# Side-chain swaps in a minibinder against a bacterial XRE-family regulator

The target was a bacterial transcriptional regulator of the XRE family: MRMHNPPHPGEVLKSLCLEPLGLSVTEAAEALGVSRKTLSSILNGRAGISPEMAIRLSMAFGTSAESWLNQQSMFDLWQAERRGPKPRVRRFKPTHREPNNGLEPTH

The starting design was a minibinder of 90 residues: MSRHERLKEAAEEFLRAAEGRPGRNAFLVRFTEIQLRRLEEAERAGASSEALEQYMSYFLGNALAEARFAVREWGSEPVRRLAELIERAA

Backbone model:
């Protein structure tokens, strides 16, 4: 079960990284090595945080790149679950094959 | 005691331990403060047990990732304690 209406990670970045340090979008973009347009798109919720951006954020702010990606995934899943009708998907049934008593787990 | 109440106690213990000297833990301190506030607001608004668990899952997953990163990078004692308490609350 996922968090109800998780914030876009751009909001977390704005409120927990930029604002406490008094950084303008321009200053932060320069420090991150990205264009102001790229950063602004993330802060406004128009773009997500890529793995490369998560690494840049981790280096610049001393935060977990994993956490940025987790936050992005949680937001994306929430958005997808609220979008339109649910897809028509069939659940695959277990095969008739007996379990291999733990000898050779398929990785 | 419910899991969200245990998480609240863990968050409060971490914030007390980090009081006055957040240092390299400043982001995690702010993150923890915000999530604690959101959980308390949800409780005051009469959020269901399911909704409270959703707020908790968001907090736990991201706070644990931050705590493990911080332990790896600079080994702060308050952060190790927070990671332990999160694991117990889960």
């Amino acid at each position: 079960m996922r968090m109800h209406n998780p914030p876009h990670p751009g909001e977390v970045l704005k409120s927990l990284c930029l604002e406490p340090l008094g950084l303008s979008v321009t200053e932060a973009a320069e420090a991150l090595g990205v264009s102001r347009k790229t950063l602004s798109s993330i802060l406004n919720g128009r773009a997500g945080i890529s793995p490369e951006m998560a690494i840049r954020l981790s280096m610049a702010f001393g935060t977990s790149a994993e956490s940025w990606l987790n936050q992005q995934s949680m937001f994306d899943l929430w958005q997808a679950e609220r979008r339109g009708p649910k897809p028509r998907v069939r659940r695959f049934k277990p095969t008739h094959r007996e379990p291999n008593n733990g000898l050779e787990p398929t990785h | 005691m419910s899991r969200h109440e245990r998480l609240k106690e863990a968050a409060e213990e971490f914030l007390r331990a980090a009081e006055g000297r957040p240092g390299r833990n400043a982001f995690l301190v702010r993150f923890t403060e915000i999530q604690l506030r959101r959980l308390e607001e949800a409780e005051r608004a009469g959020a269901s047990s399911e909704a409270l668990e959703q707020y908790m899952s968001y907090f736990l997953g991201n706070a644990l990732a931050e705590a493990r990163f911080a332990v790896r990078e600079w080994g702060s004692e308050p952060v190790r304690r927070l990671a332990e308490l999160i694991e117990r609350a889960a």

The site on the target combined the N-terminal loop from Met1 to Pro7, a hydrophobic patch around Val12, Leu16, Cys17 and Trp68, and a largely polar stretch running from Gly62 towards Met74. The binder covered the patch with its second helix and the other two regions with its third. Every structure and outcome described here was computed, and none rests on a binding measurement.

## F27I + F31M

The first mutant replaced two aromatic residues in binder helix 2. Phe27 lay against target Val12, Leu16, Cys17, Thr63 and Trp68, and Phe31 also met target Leu16. Predicted binding was far weaker than for the starting design, and no reliable complex emerged. Losing both rings may have left the hydrophobic patch poorly covered, although the two swaps could not be judged separately.

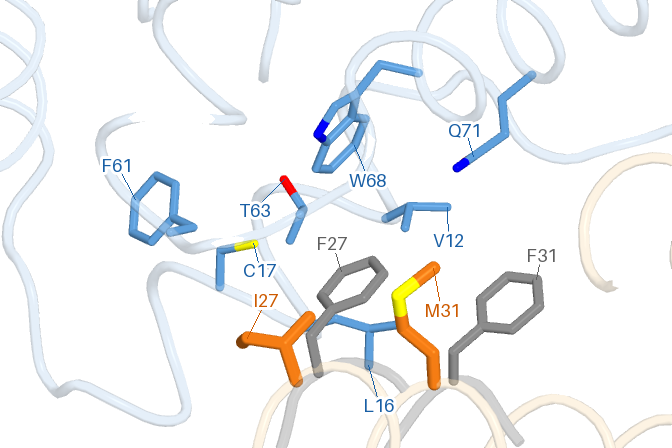
F27I + F31M overlaid on the earlier pose, with old side chains in gray, new ones in orange, and target residues including Val12, Leu16 and Trp68 in blue. These views use one predicted model apiece and draw its polar contacts as dashes; the text follows the consensus of the predictions, so the two can differ.

## F31L + Y55I + W74F

Binder Phe31 rested on target Leu16 and binder Tyr55 on target Met3, while Trp74, in a binder loop, grazed target Gly62. The triple mutant scored far below the starting design. It could not be placed with confidence, so the contacts did not reveal which of the three smaller side chains mattered.

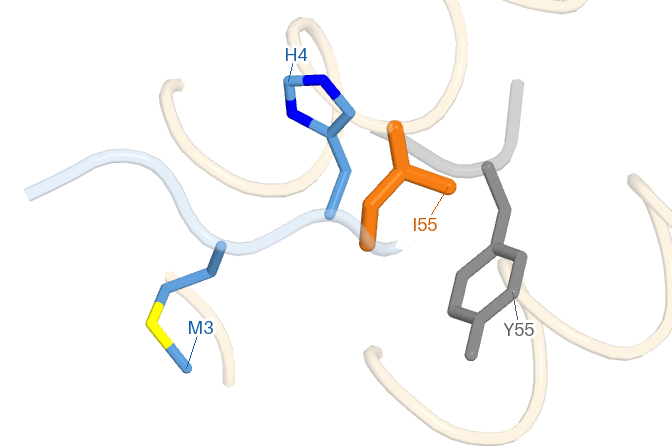
The Y55I swap beside target Met3 and His4.

## A65N

Ala65, in binder helix 3, set its methyl group against target Glu66 and Ser67. With asparagine there, predicted affinity decreased sharply, and the binder had no well-defined position. This swap alone was responsible, perhaps because a polar amide held near the backbone was hard to accommodate at such a close approach.

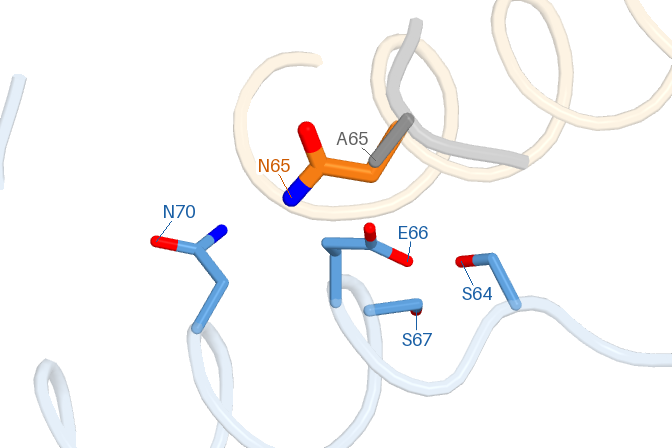
The A65N swap with target Ser64, Glu66, Ser67 and Asn70.

## Q54A + Y58W + F69H

These swaps spanned binder helix 3. Gln54 touched target Met3 and His4, and Phe69 covered target Gly62, Thr63 and Ser64. Between them, Tyr58 sat among target Pro6, Pro7, Gln71 and Met74, with a hydrogen bond to Gln71. The mutant was predicted to bind much more weakly than the starting design. No dependable pose remained, possibly because the helix was disturbed at three points at once.

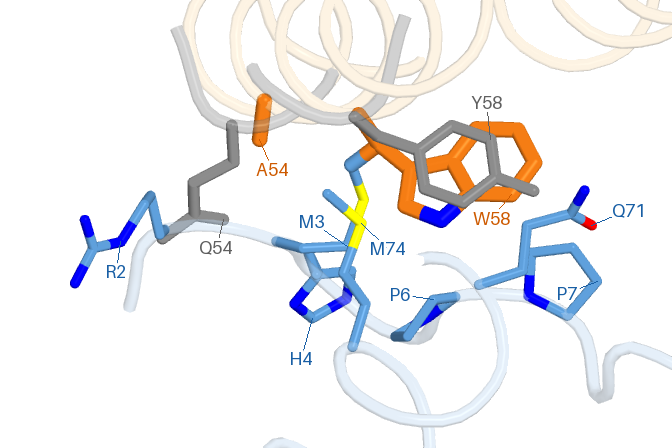
Q54A and Y58W near target Met3, His4, Pro7, Gln71 and Met74.

## E66V

The binder's Glu66 lay along target Thr63, Ser64 and Ser67 and formed a hydrogen bond to the Ser64 backbone. Predicted affinity was far lower with valine, and the modelled complex became uncertain. A short, nonpolar side chain cannot accept that hydrogen bond, which probably made it a poor match for this polar surface.

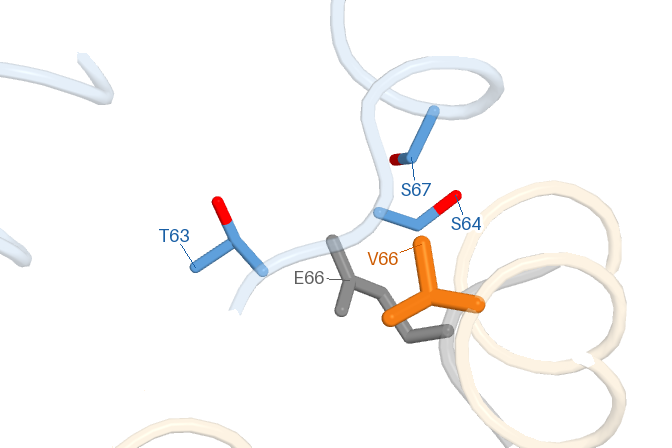
E66V superimposed on the earlier pose, with target Thr63, Ser64 and Ser67.

## V79A

Val79, in binder helix 4, made no lasting contact with the target. The alanine mutant was predicted to bind more tightly than the starting design and became the current lead, carrying V79A forward. Ala79 had no steady contact either, so the interface did not explain the gain. Alanine's greater preference for helices may have helped the binder's own fold.

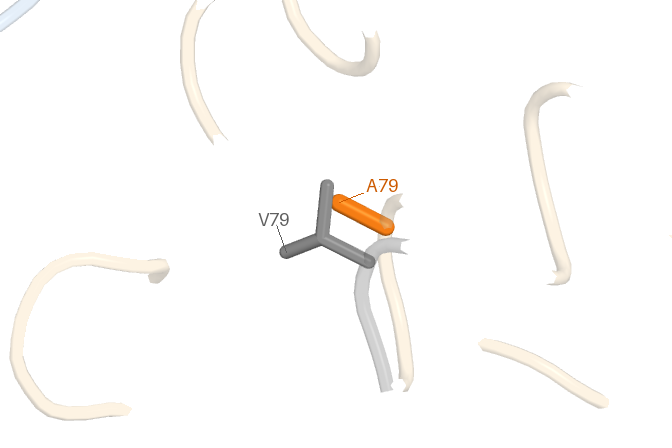
The V79A swap, with no target residue near enough to be drawn.

## Q54R + Y58W

In the current lead, binder Gln54 touched target His4, and binder Tyr58 retained its packing and its hydrogen bond to target Gln71. The double mutant scored far below that lead.

Binder Arg54 formed a salt bridge with target Glu81, and binder Glu66 gained a hydrogen bond to target Ser67. Trp58 kept the tyrosine's neighbours without its hydrogen bond, while binder Tyr55 lost target His4. The new polar contacts apparently did not make up for what was disturbed.

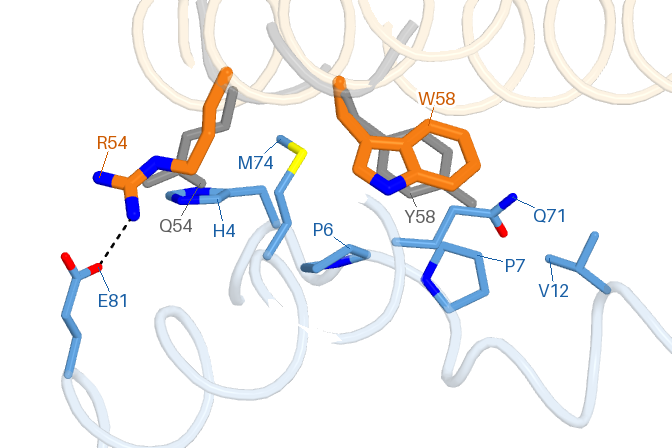
Q54R + Y58W with target His4, Pro7, Gln71, Met74 and Glu81.

## A65K + E66L

Binder Ala65 faced target Glu66 and Ser67, and the binder's own Glu66 held the backbone of target Ser64. Swapping both made predicted binding much weaker than for the current lead, with no trustworthy pose. Lysine could in principle pair with the target's glutamate, but leucine removed a hydrogen-bond acceptor, plausibly repeating the problem of E66V.

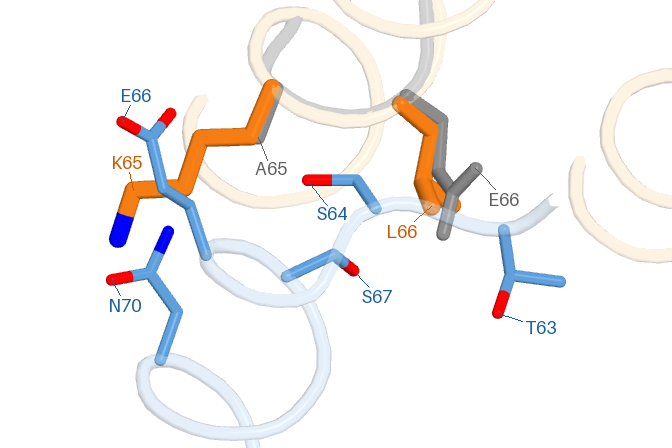
A65K + E66L laid onto the earlier pose, near target Ser64, Glu66 and Ser67.

## A26P + Y55I + Y58W

On the binder, Ala26 had no regular target partner, Tyr55 touched target His4, and Tyr58 lay among target Pro6, Pro7, Gln71 and Met74. Predicted affinity decreased greatly relative to the current lead, and no convincing complex was obtained. Proline may have distorted helix 2, but either tyrosine swap could also have contributed.

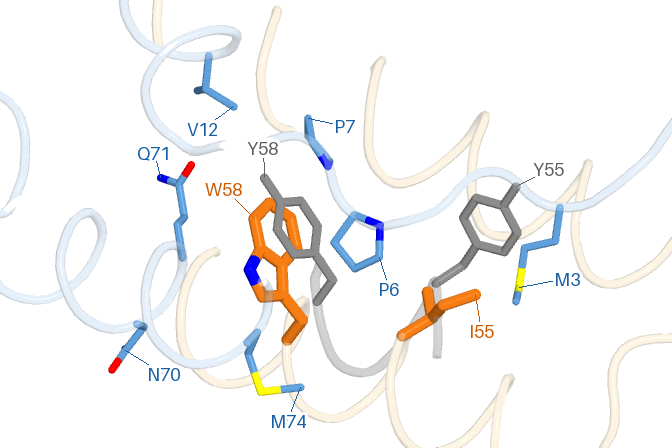
Y55I and Y58W among target Met3, Pro6, Pro7, Gln71 and Met74.

## F27Y + A47I + E66K

Binder Phe27 occupied the hydrophobic patch, binder Ala47 brushed target Met1 from a loop, and binder Glu66 bonded to target Ser64. This mutant was predicted to bind far more weakly than the current lead, and its placement was unresolved. Lysine, like valine and leucine, cannot accept a backbone hydrogen bond, which offered one possible cause among the three swaps.

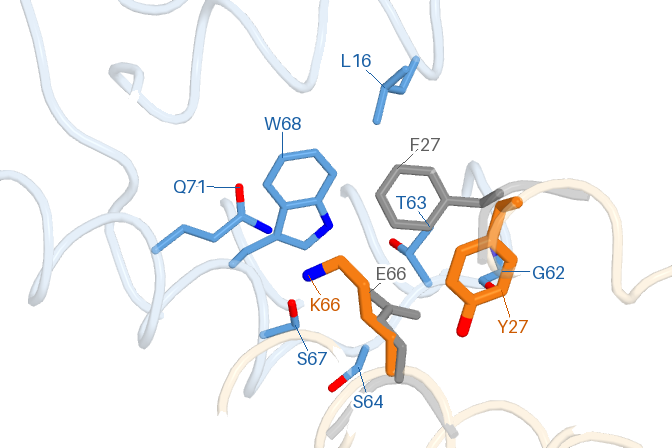
F27Y and E66K overlaid on the earlier pose, with target Leu16, Thr63, Ser64 and Trp68.

## F27Y + Y58F

This mutant added a hydroxyl to binder Phe27, in the hydrophobic patch, and removed the one that linked binder Tyr58 to target Gln71. Predicted affinity was lower than for the current lead.

Tyr27 kept most of the patch but lost target Val12, and Phe58 touched target Gln71 and Met74 but neither proline. Elsewhere on the binder, Gln54 left target His4, Arg38 reached target Pro7, and Glu66 bonded to target Ser67. Less complete packing of the two rings may have outweighed those additions.

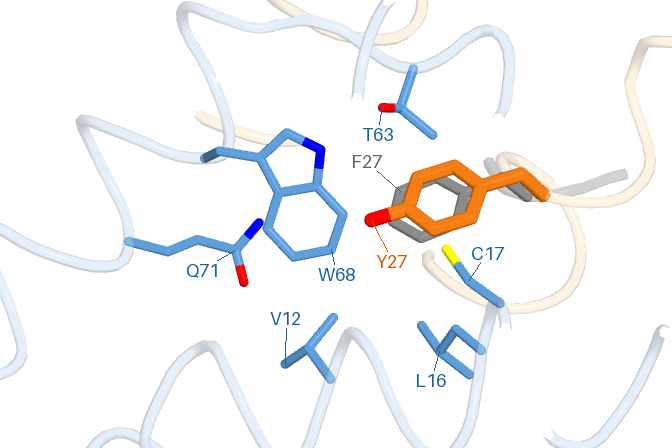
The F27Y swap with target Val12, Leu16, Cys17, Thr63 and Trp68.

## I34M + G61V

Ile34, in binder helix 2, touched only target Leu16, and Gly61, in helix 3, scarcely reached target Asn70. Predicted affinity increased, and the current lead took on both swaps.

Met34 extended across target Pro7, Val12 and Leu16, while Val61 met target Asn70 and Met74. Binder Arg38 also gained target Pro7, although binder Gln54 lost target His4. The longer, flexible methionine and the added bulk of valine probably filled spare room at the interface, but neither was tested alone.

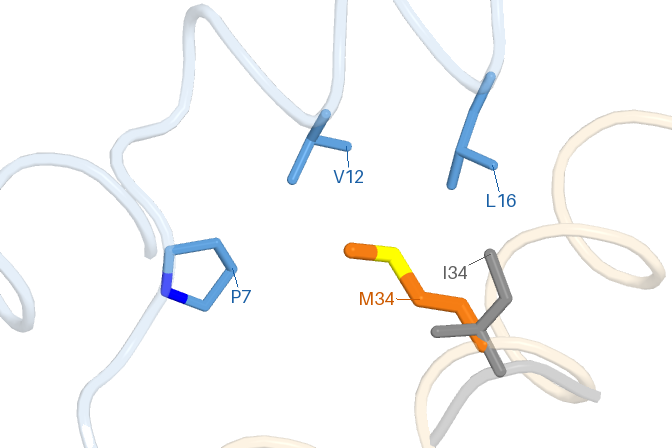
The I34M swap beside target Pro7, Val12 and Leu16.

## S57V + Y58W

Binder Ser57 made only glancing contact with target Met74, next to the niche occupied by binder Tyr58. The mutant scored below the current lead. Val57 reached target Met1, and Trp58 spread to target Met3 and Val12 while giving up Pro6 and the Gln71 hydrogen bond. Binder Phe27 lost target Val12, and binder Asn62 lost its hydrogen bond to target Ser67, suggesting that the extra bulk shifted neighbouring contacts.

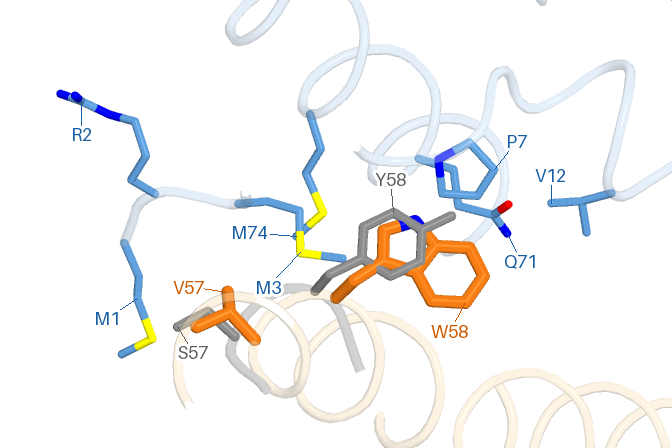
S57V + Y58W with target Met1, Met3, Pro7, Val12 and Met74.

## M34F + A65K

Binder Met34 spanned target Pro7, Val12 and Leu16, while binder Ala65 sat against target Glu66 and Ser67. Predicted binding was weaker than for the current lead.

Neither Phe34 nor binder Phe27 now touched target Val12. Lys65 added target Asn70, which binder Val61 lost, and binder Asn62 moved its hydrogen bond from target Ser67 to Asn70. Both larger side chains found room, seemingly at the expense of existing contacts.

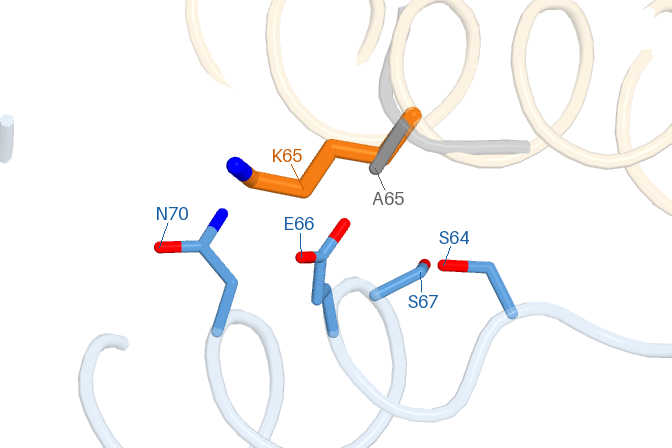
The A65K swap near target Ser64, Glu66, Ser67 and Asn70.

## A65S

This swap added a hydroxyl to binder Ala65, beside target Glu66 and Ser67. Predicted affinity was essentially unchanged, and the current lead kept alanine. Ser65 touched only target Ser67. Its near-alanine size probably explained why it was tolerated where asparagine had not been.

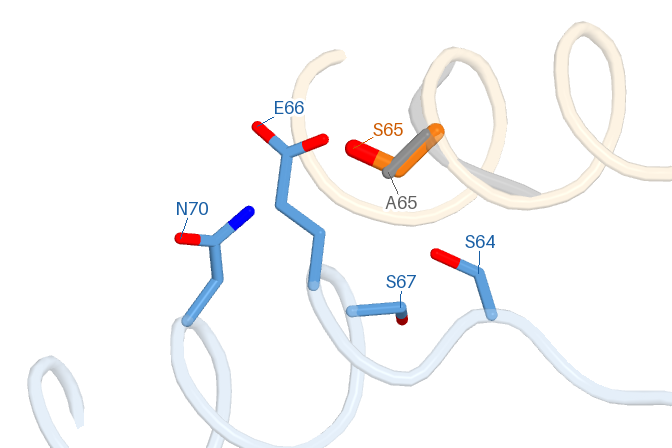
The A65S swap alongside target Ser64, Glu66, Ser67 and Asn70.

## E13R + Y55I + L60A

Binder Glu13, in helix 1, and Leu60, in helix 3, had no persistent target contacts, whereas binder Tyr55 touched target His4. The mutant was predicted to bind more tightly than the current lead, and all three swaps were kept.

Ile55 stayed on target His4, while Arg13 and Ala60 remained without steady partners. Nearby on the binder, Arg38 bonded to the backbone of target His4, Ala51 met the same histidine, and Gln54 reached target Arg2. Binder Tyr58 lost both its packing and its hydrogen bond with target Gln71. A closer fit to the N-terminal loop may have produced the gain, though no single swap could be credited.

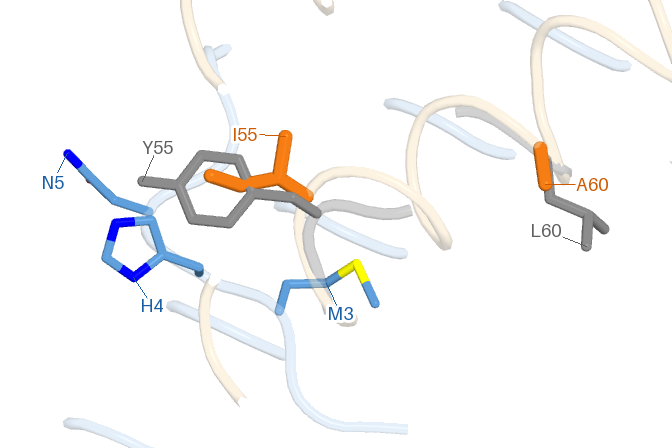
Y55I and L60A with target Met3, His4 and Asn5.

## The design with E13R + I34M + Y55I + L60A + G61V + V79A

This last lead was the best overall, with a confidently modelled interface and far stronger predicted binding than the starting design.

Its sequence was: MSRHERLKEAAERFLRAAEGRPGRNAFLVRFTEMQLRRLEEAERAGASSEALEQIMSYFAVNALAEARFAVREWGSEPARRLAELIERAA

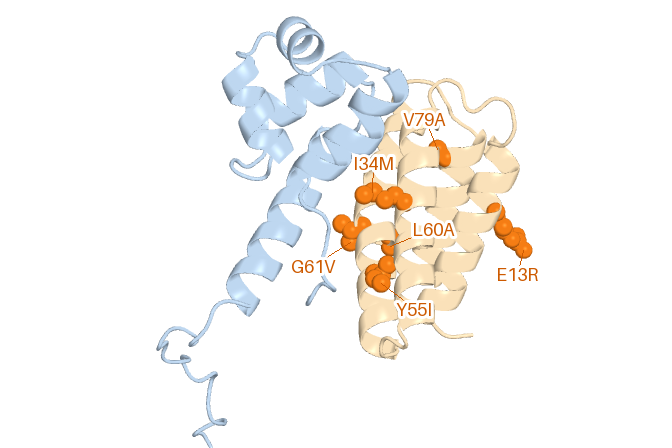
The whole final complex, with the target in pale blue, the binder in pale orange, and side chains that differ from the start as orange spheres.

## What the predictions favored

On binder helix 2, the predictions favored nonpolar cover for the patch around target Leu16. Phe27 made the broadest contact, supported by Phe31 and Met34, although the methionine finally touched only target Leu16. Two flanking binder arginines held the target backbone, Arg30 at Leu16 and Arg38 at His4 and Asn5.

On binder helix 3, Ala51, Gln54 and Ile55 gathered around target His4. The favored design kept Tyr58 against the target's prolines and Met74, where its hydrogen bond to target Gln71 appeared dispensable. Further along, it used a compact hydrophobic Val61, a small alanine at position 65 (serine served about equally), Asn62 and Glu66 to bond with target Ser67 and Ser64, and Phe69 to cover the loop at target Gly62.

The clearest swaps to avoid were A65N and E66V, each of which greatly lowered predicted affinity alone. Every mutant that replaced binder Phe27, Phe31, Tyr58 or Glu66 scored below its lead, including all those with Y58W, although most also carried other changes. The predictions thus favored preserving these anchors while adjusting the packing around them and positions away from the interface.